Nanobody variants against a Pseudomonas DUF6957 domain-containing protein

Target, a DUF6957 domain-containing protein from Pseudomonas: MSEDVERSMFDWLEGPSLVAEGLDATLQDALRLVEECFPERSFCIVREWCWIEFSASPLIKQRMAAQGELPALLFASEIVYDSRDRFRPGRGVRTSFLAARHEGPFFVTKNTVYVLLGFGRRKRAKFDPLSLLF

Starting nanobody (VHH), numbered sequentially along the chain: EVQLVESGGGLVQPGGSLTLSCAASGFTSILEIVAWYRQAPGKKRELVAGITDEGDTKYMDSVKGRFTISRDNAKNSVYLQMNSLRAEDTAVYYCAAIKDFLTTPHGEPDYWGQGTLVTVSS

This is the structural model for those sequences.
């Protein structure tokens, strides 16, 4: 990946954000929590996360809602555990769109529950479909 | 069957201009994102410019002000106007597309053309 190709990810990760608390727990406690709250769901435990809420046009929001999705994405630079062994530990991830809002330290997509371990960031950004390329 | 076919590549002198075309066929709906990538010998493929079905554009920094992406939805075609060409613009240029960006949140294009060679040499 060349330095020029990564601009959309840099655009969304740049600028102001708020420090946010996730789960202050051991990995074992995080595993217990997600299995209690989301039994039989695939899950991923992550550190160094950034929850991005998008402002988006009414048309884009309508299209997202028709797919059961909300205008938010999660980035994390560290995967601590993946219940399906899809990702190698220590790698980063960019998720699918948020599918449901839940209380607690969870970013929930259609296929995966992301457990947000430790401190991370929350920020807002304008949704730009071209940023998906970068 | 869906296809993206690039044309317009060739040999051009530094400072010259060239227009690349990407013709889309076999699609039942408009392509929401079309982009140009390029790959120079021995280098990784890199994004050059993108355009949405609504006409919004985005460019890599090194081509801003020199390249212009445009589209003609009636012809199902996308164009890359390249001006003030430099030796470092020499590459195979690929047209790529995302049909529905909401199904591809990881940003990988669904469709790729075969490529067209641009050589900038005196």
């Amino acid at each position: 990946m060349s330095e020029d190709v990564e601009r959309s990810m840099f655009d969304w990760l740049e600028g102001p954000s708020l420090v946010a608390e996730g789960l202050d727990a051991t990995l074992q406690d995080a595993l217990r929590l997600v299995e209690e709250c989301f039994p039989e769901r695939s899950f991923c435990i992550v550190r160094e996360w950034c929850w991005i809420e998008f402002s988006a046009s009414p048309l884009i929001k309508q299209r997202m809602a028709a797919q059961g999705e909300l205008p938010a994405l999660l980035f994390a630079s560290e995967i601590v555990y993946d219940s399906r062994d899809r990702f190698r530990p220590g790698r980063g991830v960019r998720t699918s769109f948020l599918a449901a809002r839940h209380e607690g330290p969870f970013f929930v997509t259609k296929n995966t529950v992301y457990v947000l371990l430790g401190f991370g960031r929350r920020k807002r950004a304008k949704f730009d479909p071209l940023s998906l390329l970068f | 069957e869906v296809q993206l076919v690039e044309s317009g590549g060739g040999l051009v002198q530094p400072g010259g201009s060239l227009t690349l075309s990407c013709a889309a066929s076999g699609f039942t709906s408009i392509l929401e994102i079309v982009a140009w990538y390029r790959q120079a010998p021995g280098k990784k493929r890199e994004l050059v410019a993108g355009i949405t079905d609504e006409g919004d554009t985005k460019y890599m920094d090194s081509v801003k002000g020199r390249f212009t992406i445009s589209r003609d939805n009636a012809k199902n075609s996308v164009y890359l106007q390249m001006n003030s060409l430099r030796a470092e613009d020499t590459a195979v240029y690929y047209c790529a597309a995302i049909k529905d960006f909401l199904t591809t949140p990881h940003g990988e294009p669904d469709y790729w053309g075969q490529g067209t060679l641009v050589t900038v040499s005196s």

All structures and outcomes described here were predicted by computation, and none was measured in an experiment.

Step 1. In CDR3 of the starting nanobody, which served as the first template, phenylalanine 101 was mutated to valine. The mutation was predicted to be deleterious. Phe101 had rested against a hydrophobic patch formed by the target's Ile60, Phe127, Pro129 and Leu132. The valine variant could not be placed reliably on the target, so its contacts were unknown, but a short, branched side chain probably could not cover the surface that the ring had spanned. The template was unchanged.

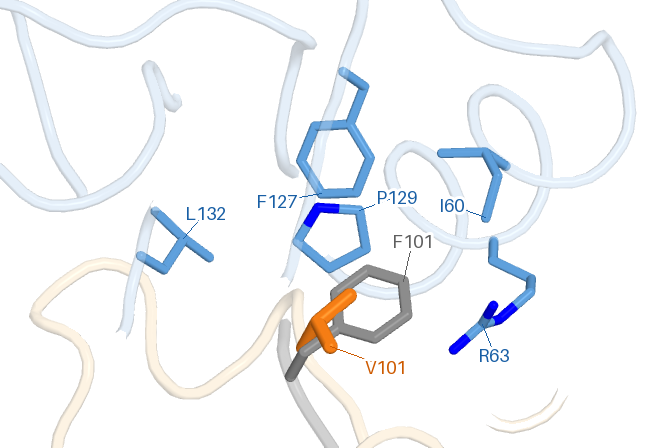
Phenylalanine 101 to valine, with the old side chain in gray, the new one in orange, and target residues Ile60, Arg63, Phe127, Pro129 and Leu132 in blue. Dashes in these pictures mark polar contacts in a single prediction; only those that persist from model to model count as bonds in the text.

Step 2. Lysine 58 to histidine in CDR2 was combined with leucine 102 to isoleucine in CDR3. Together they were predicted to diminish binding. Lys58 had formed salt bridges with the target's Asp11 and Asp128, hydrogen-bonded to Ser131 and lain against Leu130 and Phe134. Leu102 had contacted the target's Arg63, Met64 and Phe97. No dependable model of the new complex emerged. Histidine, shorter and mostly uncharged, may have given up the salt bridges, or isoleucine's different branching may have fitted poorly. The effects could not be separated, and neither mutation was kept.

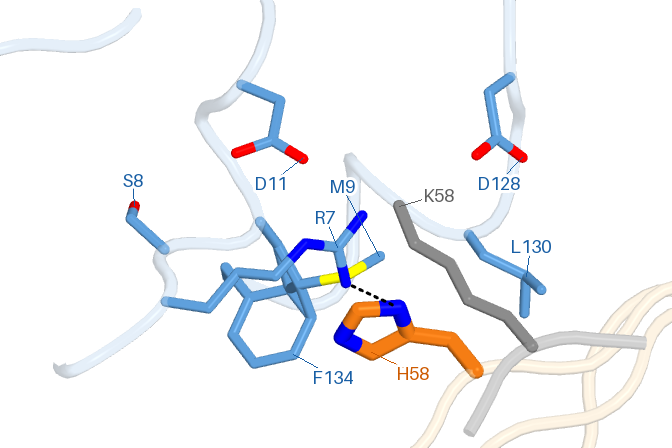
Lysine 58 to histidine, with nearby target residues including Asp11, Asp128, Leu130 and Phe134.

Step 3. Phenylalanine 101 to tyrosine and glutamate 108 to isoleucine, both in CDR3, were jointly predicted to be beneficial. Tyr101 stayed against the target's Phe127, Pro129 and Leu132, though no longer Ile60. Whereas Glu108 had made no lasting contact, Ile108 met Ser2 and Arg7 near the target's N-terminus. The nanobody framework also engaged that segment: Tyr37 contacted target Val5, Lys44 contacted target Asp4, and Arg45 formed a main-chain hydrogen bond with the backbone of Asp4. Removing a negative charge may have let this acidic stretch approach, although neither mutation was tested alone. The double mutant became the template.

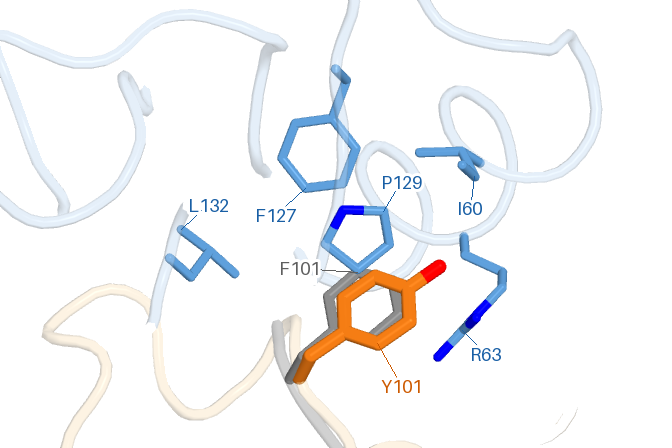
Phenylalanine 101 to tyrosine, beside target residues Ile60, Arg63, Phe127, Pro129 and Leu132.

Step 4. Mutating threonine 104 to asparagine in CDR3 was predicted to boost binding. Both side chains only grazed the target's Leu132, so direct contact did not explain the gain. The neighboring Pro105, however, acquired a hydrogen bond from its backbone to the target's Arg94. Asparagine accepts backbone conformations that threonine disfavors, and it may have helped the loop settle. Asn104 was carried forward.

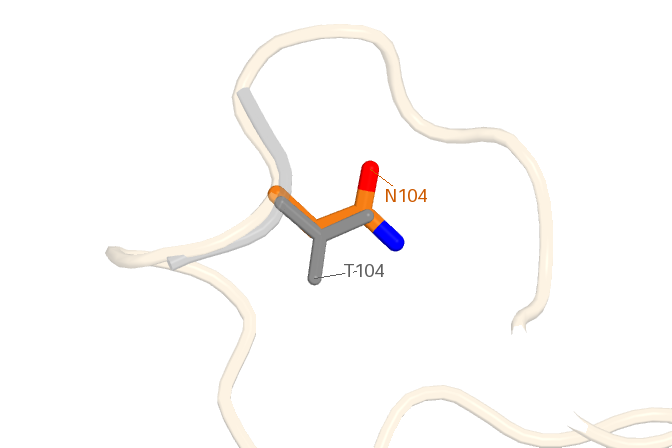
Threonine 104 to asparagine, with no target residue near enough to be shown.

Step 5. Lysine 58 to arginine in CDR2 was paired with histidine 106 to leucine in CDR3, and the predicted effect was deleterious. Arg58 preserved the salt bridges to the target's Asp11 and Asp128 and the packing against Leu130 and Phe134. It also hydrogen-bonded to Ser131, which Lys58 no longer did in this template. Leu106 kept a backbone hydrogen bond to target Arg7, but merely leaned on target Arg94, whose backbone the histidine had hydrogen-bonded. The nanobody's Ile108 also lost contact with Arg7. These losses pointed toward position 106, though the pair alone could not establish that. Both mutations were dropped.

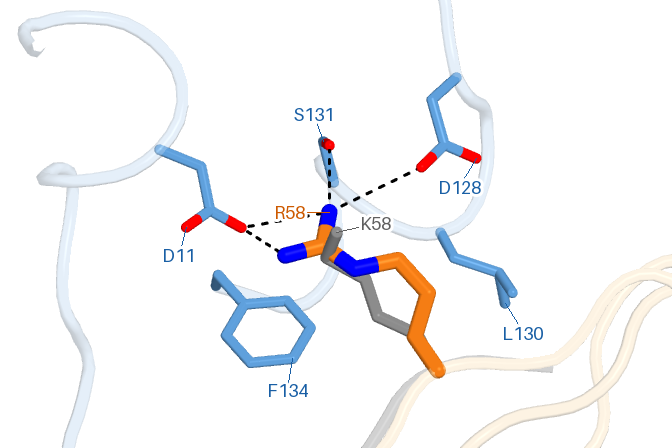
Lysine 58 to arginine, among target residues Asp11, Asp128, Leu130, Ser131 and Phe134.

Step 6. Aspartate 53 to serine, in CDR2, was predicted to be neutral. Neither residue made a persistent contact with the target, so removing the charge apparently cost nothing and offered nothing. The template kept Asp53.

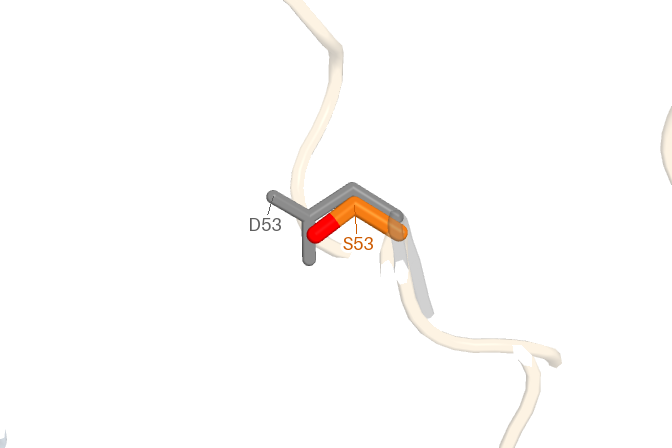
Aspartate 53 to serine, with no target residue within drawing range.

Step 7. Alanine 35, at the end of CDR1, was mutated to tyrosine. This was predicted to diminish binding sharply. Ala35 had made only glancing contact with the target's Leu133, and the tyrosine variant yielded no trustworthy bound arrangement. The light contact probably did not signal spare room: a large ring here may have collided with the target around Leu133 or displaced neighboring nanobody side chains. Alanine was retained.

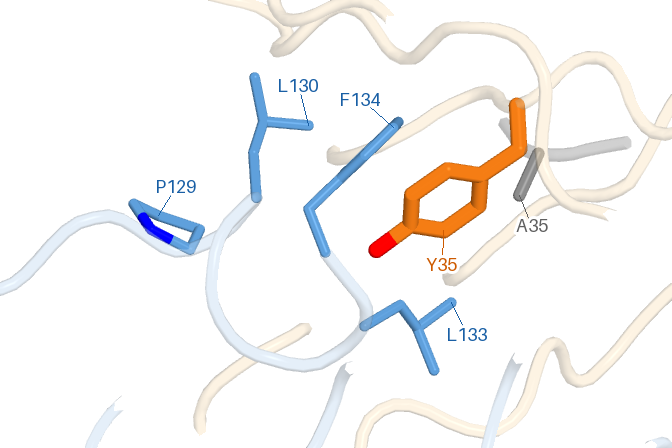
Alanine 35 to tyrosine, facing target residues Pro129, Leu130, Leu133 and Phe134.

Step 8. The CDR3 mutation threonine 103 to lysine was predicted to be beneficial. Thr103 had scarcely reached the target's Gln67, whereas Lys103 packed against this helical residue. No salt bridge appeared, which suggested that the length of lysine mattered more than its charge. This variant became the template.

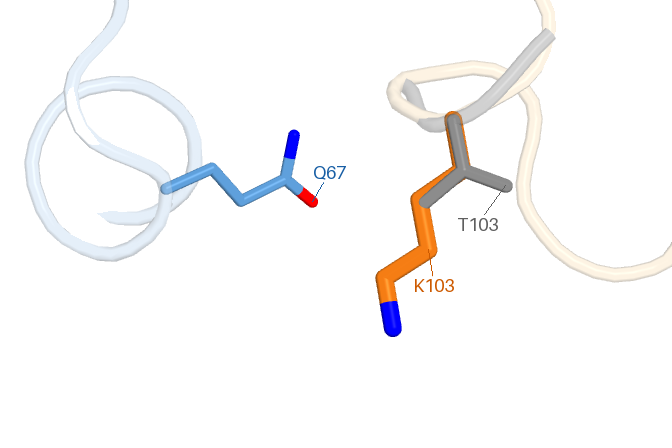
Threonine 103 to lysine, next to target residue Gln67.

Step 9. Aspartate 53 to serine was tried on the template that now carried Lys103, and the prediction was again neutral. This CDR2 position remained without a stable partner on the target. Elsewhere, a close approach of like charges between nanobody Glu46 and target Glu6 disappeared, but brought no evident advantage. The mutation was not adopted.

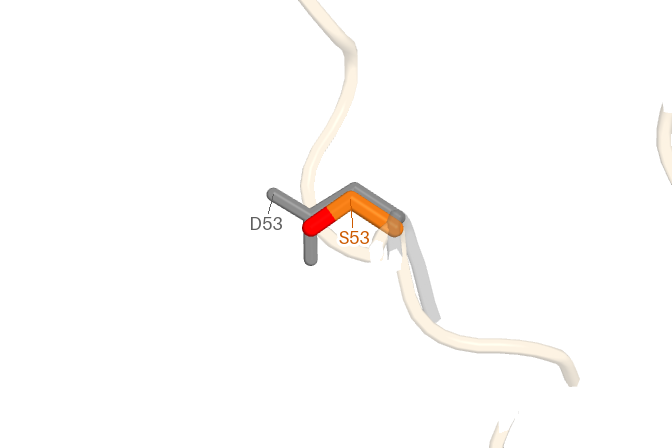
Aspartate 53 to serine, shown without target residues because none lies close enough.

Step 10. Glycine 50 to arginine, in CDR2, was predicted to be strongly deleterious. Gly50 had just brushed the target's Leu130 and Leu133, and Arg50 pressed against both. Other contacts appeared too: nanobody Tyr37 hydrogen-bonded to the backbone of target Phe134, Ile98 met target Leu133, and Tyr101 hydrogen-bonded to target Arg63. At the target's N-terminal segment, however, Val5 lost its contact with Tyr37, Glu6 its contact with Lys44, and Asp4 its backbone pairing with Arg45. A bulky, charged residue against these leucines probably shifted the nanobody, at a cost that the new contacts did not repay. Gly50 stayed.

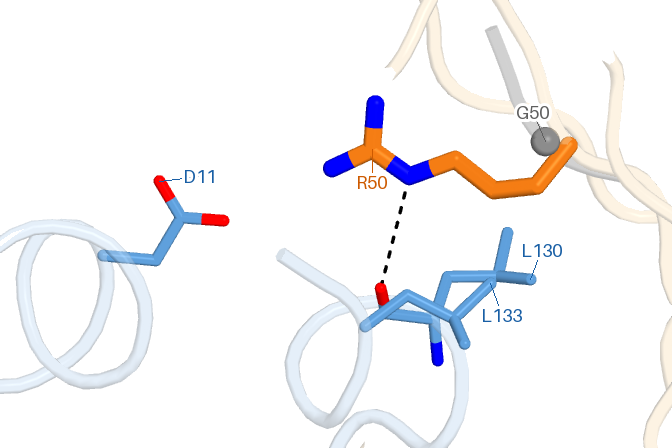
Glycine 50 to arginine, with target residues Asp11, Leu130 and Leu133.

Step 11. Made on its own, histidine 106 to leucine in CDR3 was predicted to diminish binding. His106 had hydrogen-bonded through its backbone to target Arg7, bonded to the backbone of target Arg94 and rested on Thr95. Leu106 had only marginal contact with the target's Arg94, Leu132 and Phe134. A purely hydrophobic side chain seemed ill suited to this polar loop surface, which also made it the likelier cause of the decline in step 5. The template was left as it was.

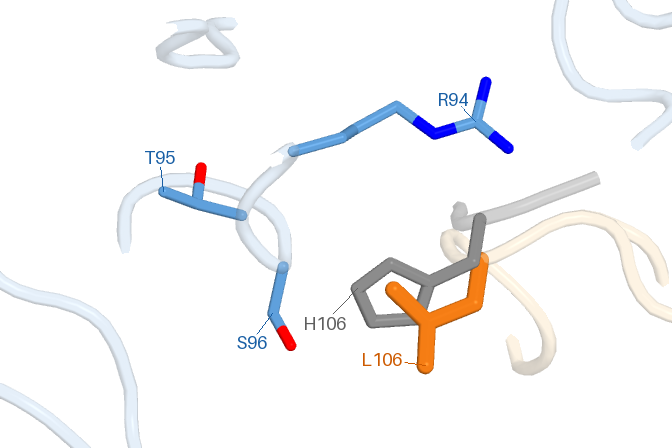
Histidine 106 to leucine, alongside target residues Arg94, Thr95 and Ser96.

Step 12. Lysine 58 to arginine, as a single CDR2 mutation, was predicted to leave binding about the same. Arg58 held the salt bridge to the target's Asp11 and the contacts with Leu130 and Phe134. In this model it lost the bridge to Asp128 and gained a hydrogen bond to Ser131. Either long, positive side chain appeared able to lie across the hydrophobic residues and reach an acidic partner. Lys58 remained in the template.

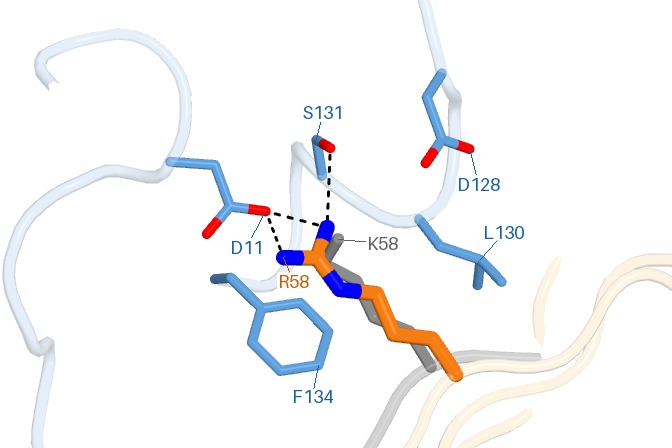
Lysine 58 to arginine, surrounded by target residues Asp11, Asp128, Leu130, Ser131 and Phe134.

Step 13. Proline 105 in CDR3 was mutated to asparagine, and a large loss of binding was predicted. Pro105 had sat against the target's Ser96 and Phe97 while its backbone hydrogen-bonded to Arg94. Asn105 only skimmed the target's Glu69 and Arg94. The losses spread along the nanobody loop: Leu102 left target Phe127, and His106 gave up its bond to the Arg94 backbone and its contact with Thr95. The proline ring probably both supplied a packing surface and held its neighbors in position. The mutation was discarded.

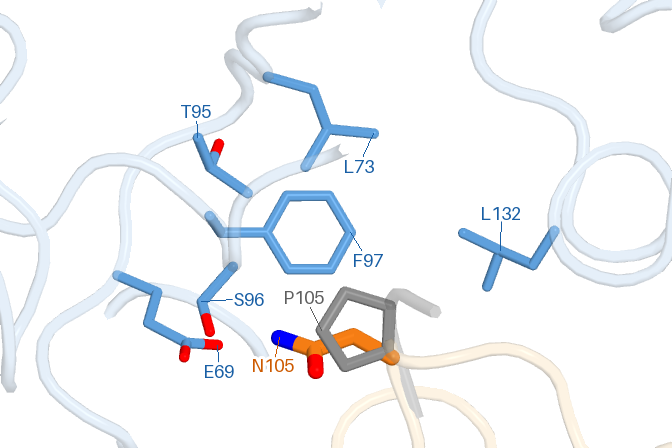
Proline 105 to asparagine, with target residues Glu69, Leu73, Thr95, Ser96, Phe97 and Leu132.

Step 14. Leucine 102 to glutamine, in CDR3, was predicted to be highly deleterious. In the template, Leu102 nestled among the target's Ile60, Arg63, Met64, Phe97 and Phe127, with a backbone hydrogen bond to Gln67. Gln102 retained only the contacts with Arg63 and Met64, and added a hydrogen bond to the Arg63 backbone. Arg63 also exchanged its salt bridge with nanobody Asp100 for one with Asp53. His106 lost target Thr95 and now bonded to Arg94 through its own backbone, in place of its earlier bond. A polar amide was probably a poor match for this largely hydrophobic pocket. Leu102 was kept.

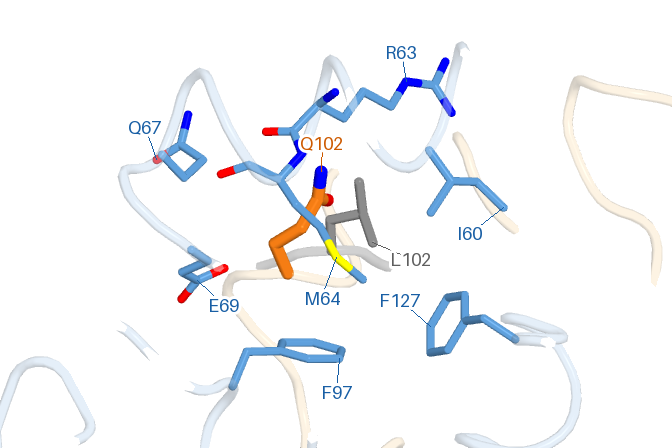
Leucine 102 to glutamine, among target residues including Ile60, Arg63, Met64, Gln67, Phe97 and Phe127.

Step 15. For histidine 106 to arginine in CDR3, the prediction was neutral. Arg106 kept the backbone hydrogen bond to target Arg7 but lacked the histidine's contacts with Arg94 and Thr95, while nanobody Met60 gained a contact with target Phe134. Since arginine was tolerated and leucine was not, polarity may have mattered more here than those particular contacts, or the Met60 contact may have compensated. The template retained His106.

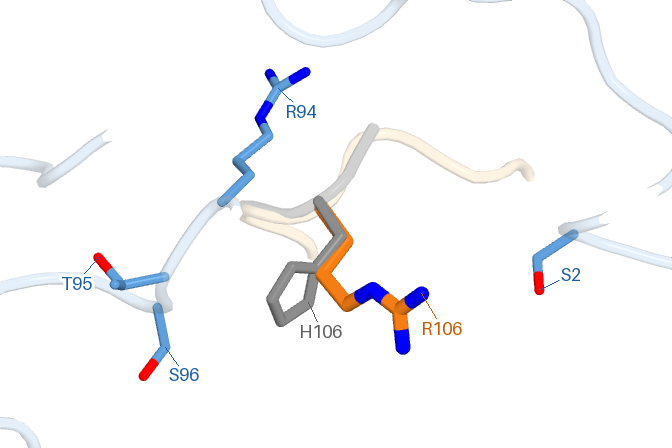
Histidine 106 to arginine, near target residues Ser2, Arg94, Thr95 and Ser96.

Step 16. Isoleucine 108 was mutated to valine in CDR3, with no appreciable change in predicted binding. Ile108 had lain against the target's Ser2 and Arg7, whereas the shorter Val108 hardly reached Arg7. Nanobody Lys44 also lost its contact with target Asp4. These contacts therefore seemed to contribute little. That was compatible with a role for removing the glutamate in step 3, but did not prove one. Ile108 stayed.

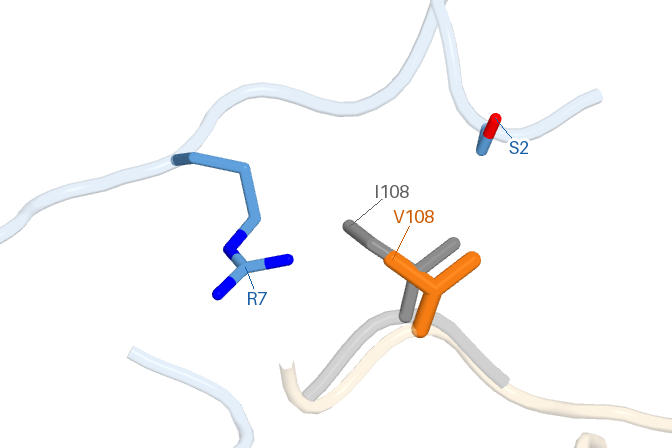
Isoleucine 108 to valine, with target residues Ser2 and Arg7.

The best design overall was the template established in step 8, which was predicted to bind far better than the starting nanobody. It carried phenylalanine 101 to tyrosine, threonine 103 to lysine, threonine 104 to asparagine and glutamate 108 to isoleucine.

Final sequence: EVQLVESGGGLVQPGGSLTLSCAASGFTSILEIVAWYRQAPGKKRELVAGITDEGDTKYMDSVKGRFTISRDNAKNSVYLQMNSLRAEDTAVYYCAAIKDYLKNPHGIPDYWGQGTLVTVSS

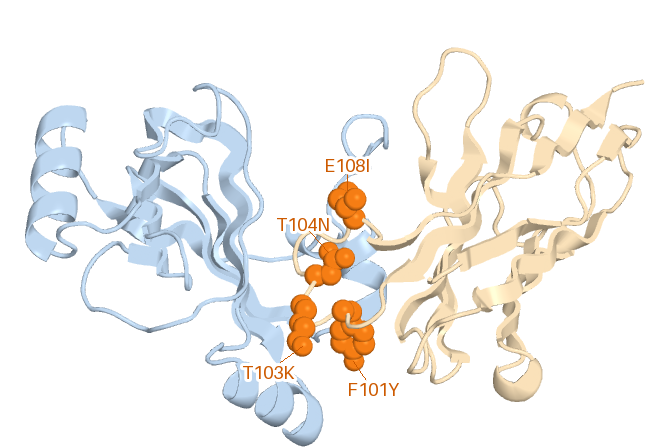
The whole final complex, with the target in pale blue, the nanobody in pale orange and the side chains that differ from the start as orange spheres.

Against this target, the predictions favored a CDR3 with a hydrophobic center: an aromatic ring at 101 against the target's Phe127, Pro129 and Leu132, leucine at 102 in the pocket lined by Ile60, Met64, Phe97 and Phe127, and proline at 105 against Ser96 and Phe97. Around this center they favored lysine at 103, reaching target Gln67, asparagine at 104, and histidine or arginine at 106. Isoleucine and valine served about equally at 108.

Charged contacts flanked the hydrophobic ones in the preferred model. Position 58 accepted lysine or arginine near the target's Asp11 and Asp128, and the nanobody's Glu32 and Asp100 paired with target Arg63. Nanobody Ile33, Leu47 and Thr52 covered the target's hydrophobic C-terminal end, while framework residues Tyr37, Lys44, Arg45 and Trp112 held its N-terminal segment. Of these supporting positions, only 58 was varied.

The predictions disfavored bulky replacements for Ala35 and Gly50, a small side chain at 101, a polar one at 102, loss of the proline at 105, and leucine at 106. They favored keeping the residues at 35 and 50 small where they faced the target's C-terminal helix, with CDR3 filling the hydrophobic surface beside it.